Scientist: The target is a cupin type-1 domain-containing protein from leotiomyceta, possibly just one domain of it: MVDVKKYRLPPTALVPNSPKPLLYYPAFFKEPDCTPSNVYDVLNSNGWQVRWLTRYGPNQQSHYHSAVHECMVVLSGSAKILFGVADLGGEDSGQEEGGVLLEANAGDVFILPAGLAHKTHDATPPAEVLRLSPGDGHNVSDEEMQAAMGNAQLSGFTMLGAYPRDGSDWDFSVGGDSKGKYDQVWSVPNPENDPVLGKSEGGICGHWH

The starting design is a 64-residue minibinder: MAEKLFKKMLKKLKKLGKGVDKESYEKIKELIKMYAENPEDDKIRRKLLLMLHMNGLDFMDFFK

Computed backbone of the complex, before any changes:
Amino acid sequence: MVDVKKYRLPPTALVPNSPKPLLYYPAFFKEPDCTPSNVYDVLNSNGWQVRWLTRYGPNQQSHYHSAVHECMVVLSGSAKILFGVADLGGEDSGQEEGGVLLEANAGDVFILPAGLAHKTHDATPPAEVLRLSPGDGHNVSDEEMQAAMGNAQLSGFTMLGAYPRDGSDWDFSVGGDSKGKYDQVWSVPNPENDPVLGKSEGGICGHWH
Amino acid sequence: MAEKLFKKMLKKLKKLGKGVDKESYEKIKELIKMYAENPEDDKIRRKLLLMLHMNGLDFMDFFK
Repeated sequence: MVDVKKYRLPPTALVPNSPKPLLYYPAFFKEPDCTPSNVYDVLNSNGWQVRWLTRYGPNQQSHYHSAVHECMVVLSGSAKILFGVADLGGEDSGQEEGGVLLEANAGDVFILPAGLAHKTHDATPPAEVLRLSPGDGHNVSDEEMQAAMGNAQLSGFTMLGAYPRDGSDWDFSVGGDSKGKYDQVWSVPNPENDPVLGKSEGGICGHWH
Repeated sequence: MAEKLFKKMLKKLKKLGKGVDKESYEKIKELIKMYAENPEDDKIRRKLLLMLHMNGLDFMDFFK
């Protein structure tokens, strides 16, 4: 029985977010199954390609992916993730008002519809950024990525990210980048399967319209 | 001027990028050159933003 939490994040002046809910599956992967290789295999079996495995550092920016849905899985450590709001420019370095701040712990799954802004805070234990997967996450073969999953040594707050195999390539968008184009972001088609729940009505198939 | 913007951003990269591995550093340098030549190209800018983000760098620090 899977605990599925849903959060609806309305558009803001700076980020589109989505009419589709953020889906959060707390502690879905449990020890000893919360490993890069096992998570990779589960996501891949549902048609989601892992494109990066990264230990998080202190310099973070609120961002979203305008053309593609994302799954993030926490593999080690903890953090807080602020969803649904953009960074404000200028000296104050604040955020738009609103959003949802969630605790992120090893085993957690987050499923973000295209357009949903997110920013990691308080990555624990503190560490410098480290890329554990090859390249920039584009044009990396499945074999190279799978090998990286098998060779990874986890430390700090480490997540992997995955995108639907049949979807568009992933981008990096920040507040303001989709001005006047929110409808295009919201039109990104649903994937065939949830990354961990497949065709179950408990996941994407039941909650994304 | 593209050359002027490139040199300014490269000077910042030398300071900010001391912890970046050589392969990533050269990729960022190339993206900065492409960005400086065409700052209006959203595809180039977003690739640069992503590469900076993956290496723990903040795009806005290049303009301080």

Where does it sit?

Colleague: Mostly against target loops. Binder helix 3 lays L49, L50 and H53 on the target's W170/F172 aromatic patch, while its R45 and R46 pair with target D177 and D171. Binder D21, S24, K27 and M54 meet the stretch around target R131 and D136. All structures and binding outcomes here are computer predictions, not measurements.

Scientist: Before I put Y25->F, L49->Q and L50->K on the order sheet, tell me: do they together hurt binding?

Colleague: Yes, predicted binding suffers. Both leucines rest on target F172, with L50 also on W170, while Y25 has no lasting contact. The variant can't be placed reliably. Polar side chains may cover those rings poorly, but no single substitution can be blamed.

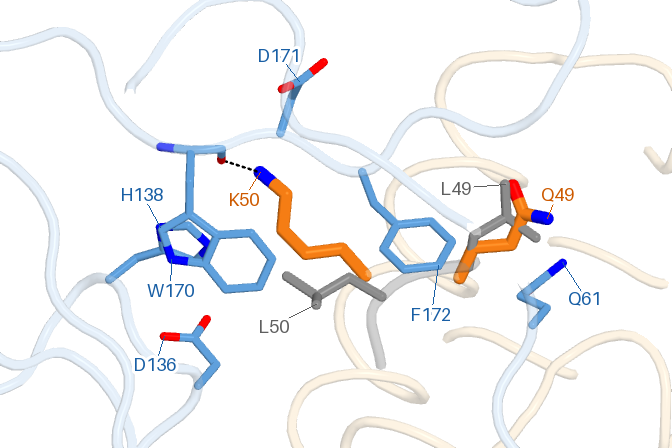
L50->K and L49->Q near target W170 and F172, with old side chains gray, new ones orange and target residues blue. Each close-up shows one of several predicted models, with close polar atoms joined by dashes; the description keeps to bonds found in a majority of the models.

Scientist: Give me a call on L50->Q alone: keep, cut, or indifferent?

Colleague: Indifferent; predicted binding is flat. Glutamine lies against target W170 and F172 as leucine does, and adds a hydrogen bond to H138, so a neutral polar residue seems acceptable. Only improvements carry forward, so the parent sequence, our best so far, is still the start.

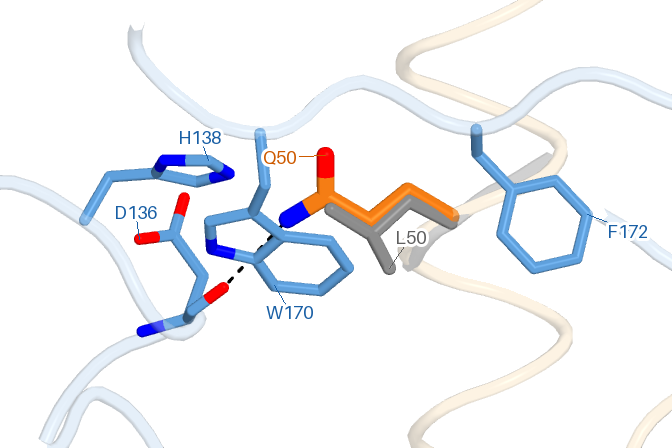
L50->Q with target H138, W170 and F172.

Scientist: Is the combination of K27->F, R46->F and L50->V predicted to improve on the parent sequence?

Colleague: No, a step backward, with no dependable bound structure. Phenylalanines can't reproduce the salt bridges from K27 to target D136 and from R46 to target D171, and valine may reach the aromatic patch less well than leucine. Any of these could contribute.

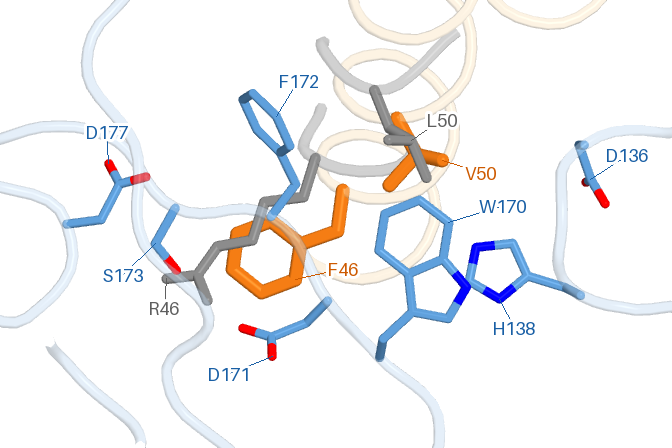
R46->F and L50->V with target W170, D171, F172 and S173.

Scientist: After H53->N, how well does this binder bind?

Colleague: About as well as before, by prediction. Asparagine keeps histidine's contact with target F172 and hydrogen-bonds to Q60, so a smaller polar residue can apparently stand in. H53 stays.

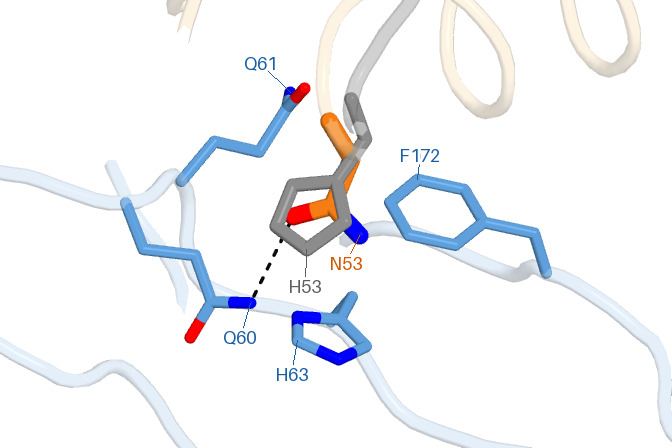
H53->N with target Q60, H63 and F172.

Scientist: Before I order D21->T, does it hurt binding?

Colleague: No, it's predicted to be essentially neutral. This loop aspartate forms a salt bridge with target R131, whereas threonine finds no stable partner. Binder K27 also loses its bridge to target D136, which suggests neither pair contributes much. We stay with D21.

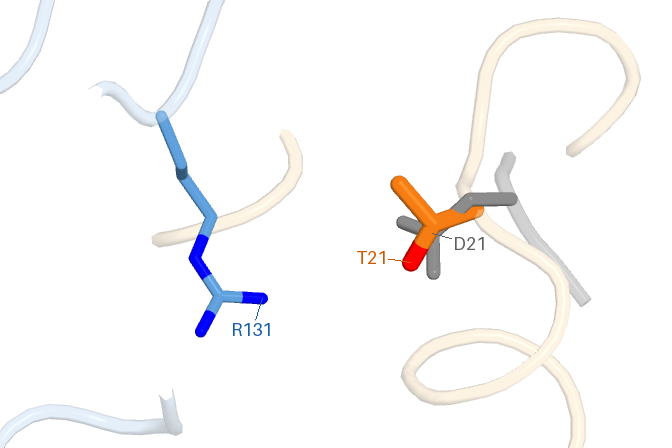
D21->T with target R131.

Scientist: Your call on M51->R: keep, cut, or indifferent?

Colleague: Indifferent; computed binding is flat. M51, on helix 3, only grazes target R131 and D136. The arginine variant's placement is uncertain, so I can't say whether it reaches that aspartate. The parent sequence stands.

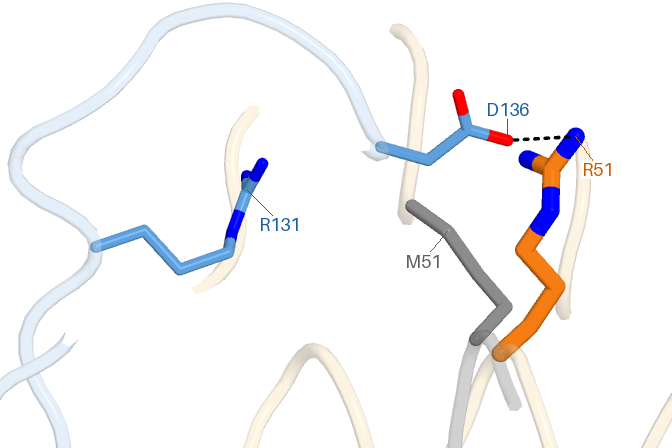
M51->R with target R131 and D136.

Scientist: Would L50->I, H53->N and N55->V together be an improvement?

Colleague: No, a predicted step backward. In the parent sequence, L50 and H53 cover the aromatic patch and N55 brushes target V129 and R131; the variant's contacts can't be trusted. Since H53->N alone is neutral, I suspect the beta-branched isoleucine and valine, which tend to suit helices less well than leucine, or the combination itself.

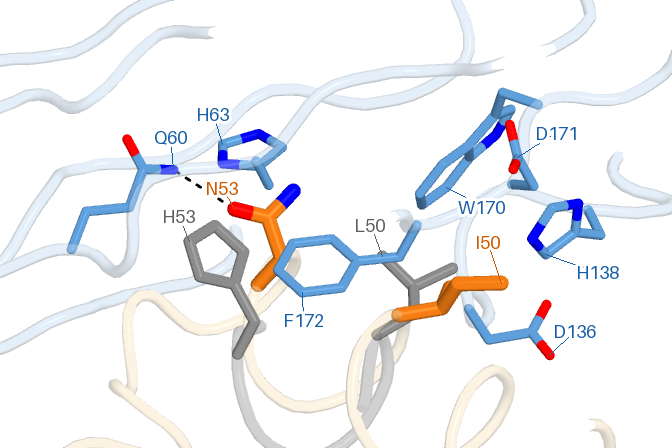
L50->I and H53->N with target Q60, H63, W170 and F172.

Scientist: How well does it bind after D58->M?

Colleague: Better than before, according to the prediction. The aspartate, in the loop after helix 3, hardly reaches target Q61, while methionine settles against target N59 and Q60. A longer, uncharged side chain plausibly fits that surface better. Although binder K27 loses its bridge to target D136, this becomes the parent sequence.

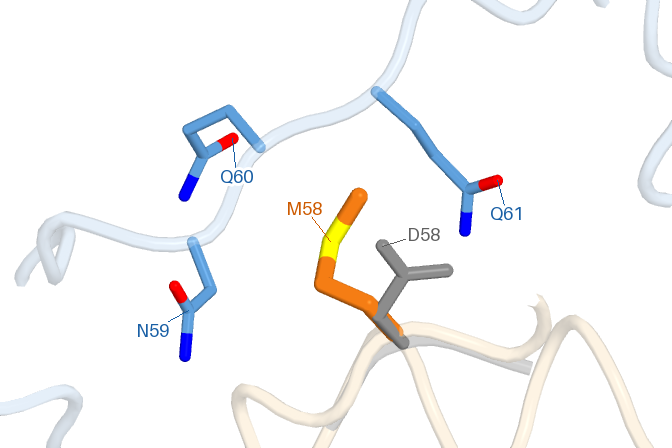
D58->M with target N59, Q60 and Q61.

Scientist: Before F59->Y goes on the order sheet, does it hurt binding?

Colleague: No, it's actually predicted to help. Binder F59 has no consistent contact, but tyrosine lies against target Q61 and V174 and makes a backbone hydrogen bond to Q61. The added hydroxyl may favor a loop position that seats both ring and backbone. Y59 joins M58 in the parent sequence.

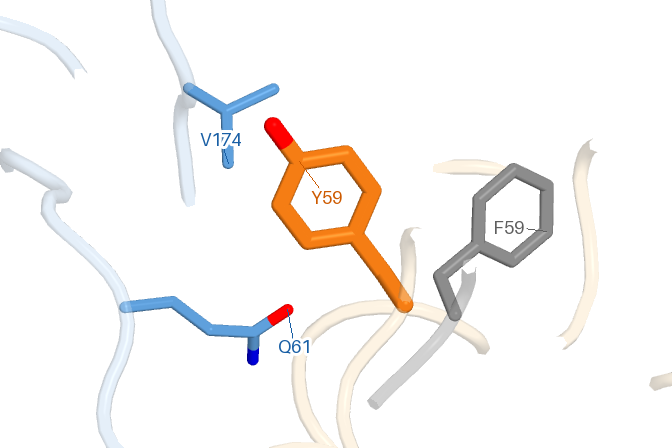
F59->Y with target Q61 and V174.

Scientist: Keep, cut, or indifferent on H53->I?

Colleague: Cut; modelled binding worsens sharply. Histidine touches target H63 and F172. Isoleucine keeps F172 but trades H63 for Q61, and binder R46 gains contact with F172. Given that asparagine is tolerated in an earlier round, the position may need polarity, or may dislike beta branching.

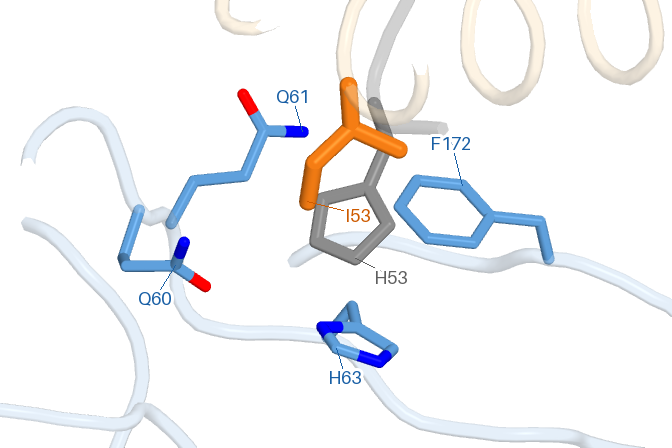
H53->I with target Q61, H63 and F172.

Scientist: Is the variant with S24->Q, R45->I and R46->Y predicted to beat the parent sequence?

Colleague: No, it's a long step backward. S24 hydrogen-bonds to target R131, R45 pairs with target D177, and R46 engages target D171, S173 and D177. No convincing arrangement emerges for the variant. Removing two positive charges beside an acidic loop is a likely cause, though this round can't separate the three substitutions.

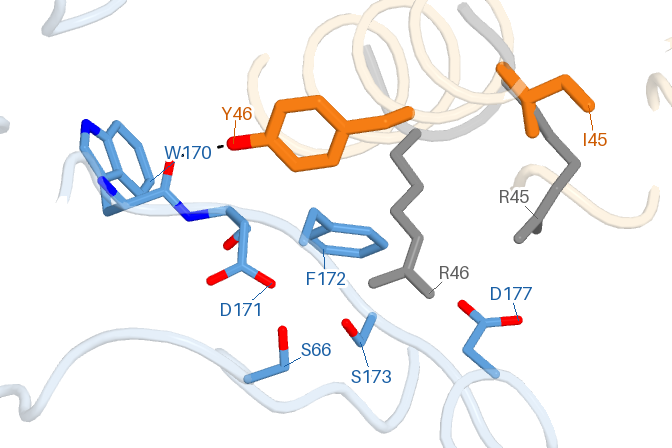
R46->Y and R45->I with target D171, S173 and D177.

Scientist: After G56->T, how well does it bind?

Colleague: It's expected to bind far less well. Glycine, just past helix 3, makes a backbone hydrogen bond to target N59. Threonine loses that and leans on target V129 instead. The turn may need backbone angles that glycine adopts easily and threonine resists.

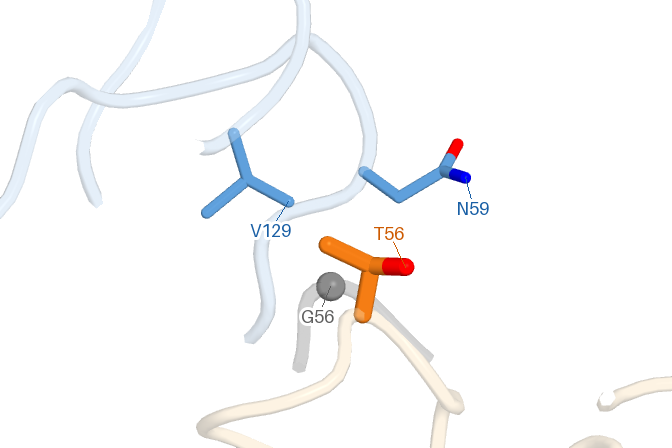
G56->T with target N59 and V129.

Scientist: If I order M54->A, does that hurt binding?

Colleague: Yes, computed binding suffers. Methionine extends from helix 3 to lie against target R131 and D136, while alanine only skims V129 and R131. A methyl group is probably too short to fill that space, so M54 stays.

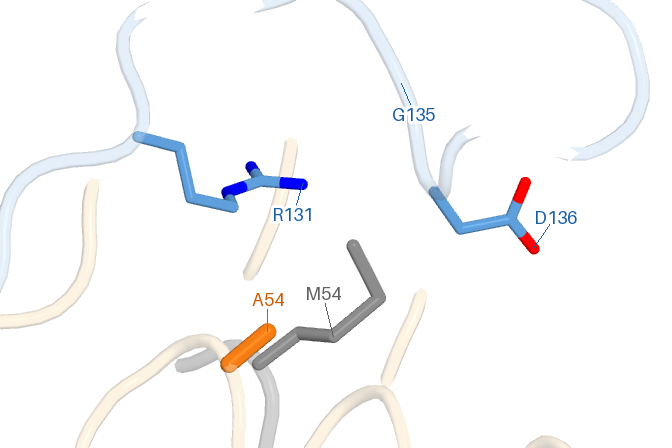
M54->A with target R131, G135 and D136.

Scientist: What's your call on M51->N?

Colleague: Keep; predicted binding improves. Methionine's glancing contact with target D136 becomes a hydrogen bond from asparagine. Arginine brings no gain here in the earlier background, so a short, well-placed donor seems more useful than a long, charged one. N51 enters the parent sequence.

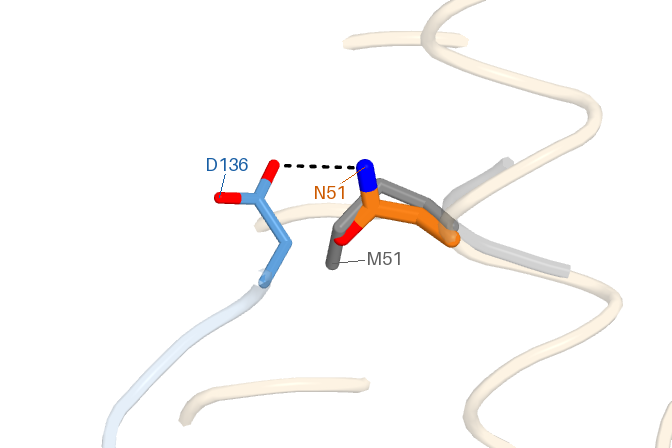
M51->N with target D136.

Scientist: Are K27->R, R46->K and L49->T together predicted to be an improvement?

Colleague: Yes, an improvement, and all three carry forward. K27, on helix 2, bridges to target D136 again in this parent sequence; arginine instead rests on target G135, near the like charge of R131. K46 loses the bridge to target D171 and the hydrogen bond to D177's backbone, but still touches D177, bonds to S173 and adds F172. T49 keeps target F172 and gives up V174. These contacts don't readily explain the gain, and no substitution can take sole credit.

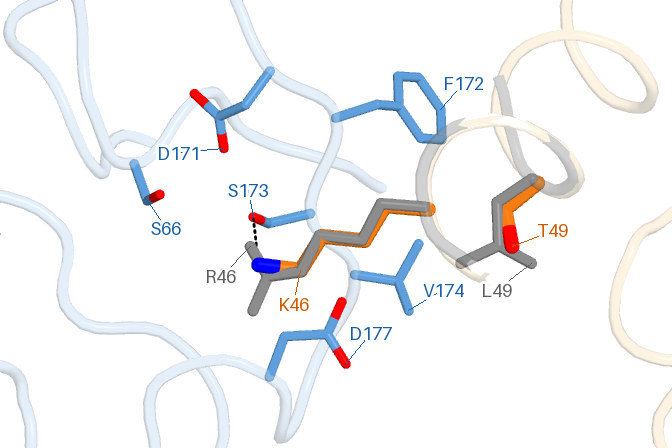
R46->K and L49->T with target D171, F172, S173, V174 and D177.

Scientist: Which design comes out best overall?

Colleague: That one, with predicted binding far better than the start's. It carries K27->R, R46->K, L49->T, M51->N, D58->M and F59->Y: MAEKLFKKMLKKLKKLGKGVDKESYERIKELIKMYAENPEDDKIRKKLTLNLHMNGLMYMDFFK

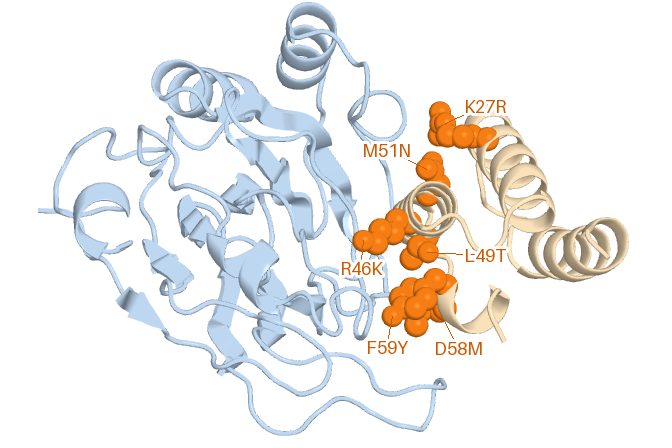
The final complex, with the target pale blue, the binder pale orange and side chains that differ from the start as orange spheres.

Scientist: So what does this target want from a binder?

Colleague: The predictions favor a helix covering target W170 and F172, with leucine or glutamine at binder position 50 and histidine or asparagine at 53. Beside target R131 and D136, they favor a long side chain like methionine at 54 and a short hydrogen-bond donor at 51. Positive residues at 45 and 46 appear to suit the loop around target D177. Beyond the helix, they favor binder G56, M58 and Y59 against target N59 through Q61, with the tyrosine also reaching V174.

They argue against isoleucine at 53, threonine at 56 and alanine at 54. Less certainly, because the evidence comes from combined substitutions, they also disfavor aromatics at 46, and lysine or beta-branched residues at 50.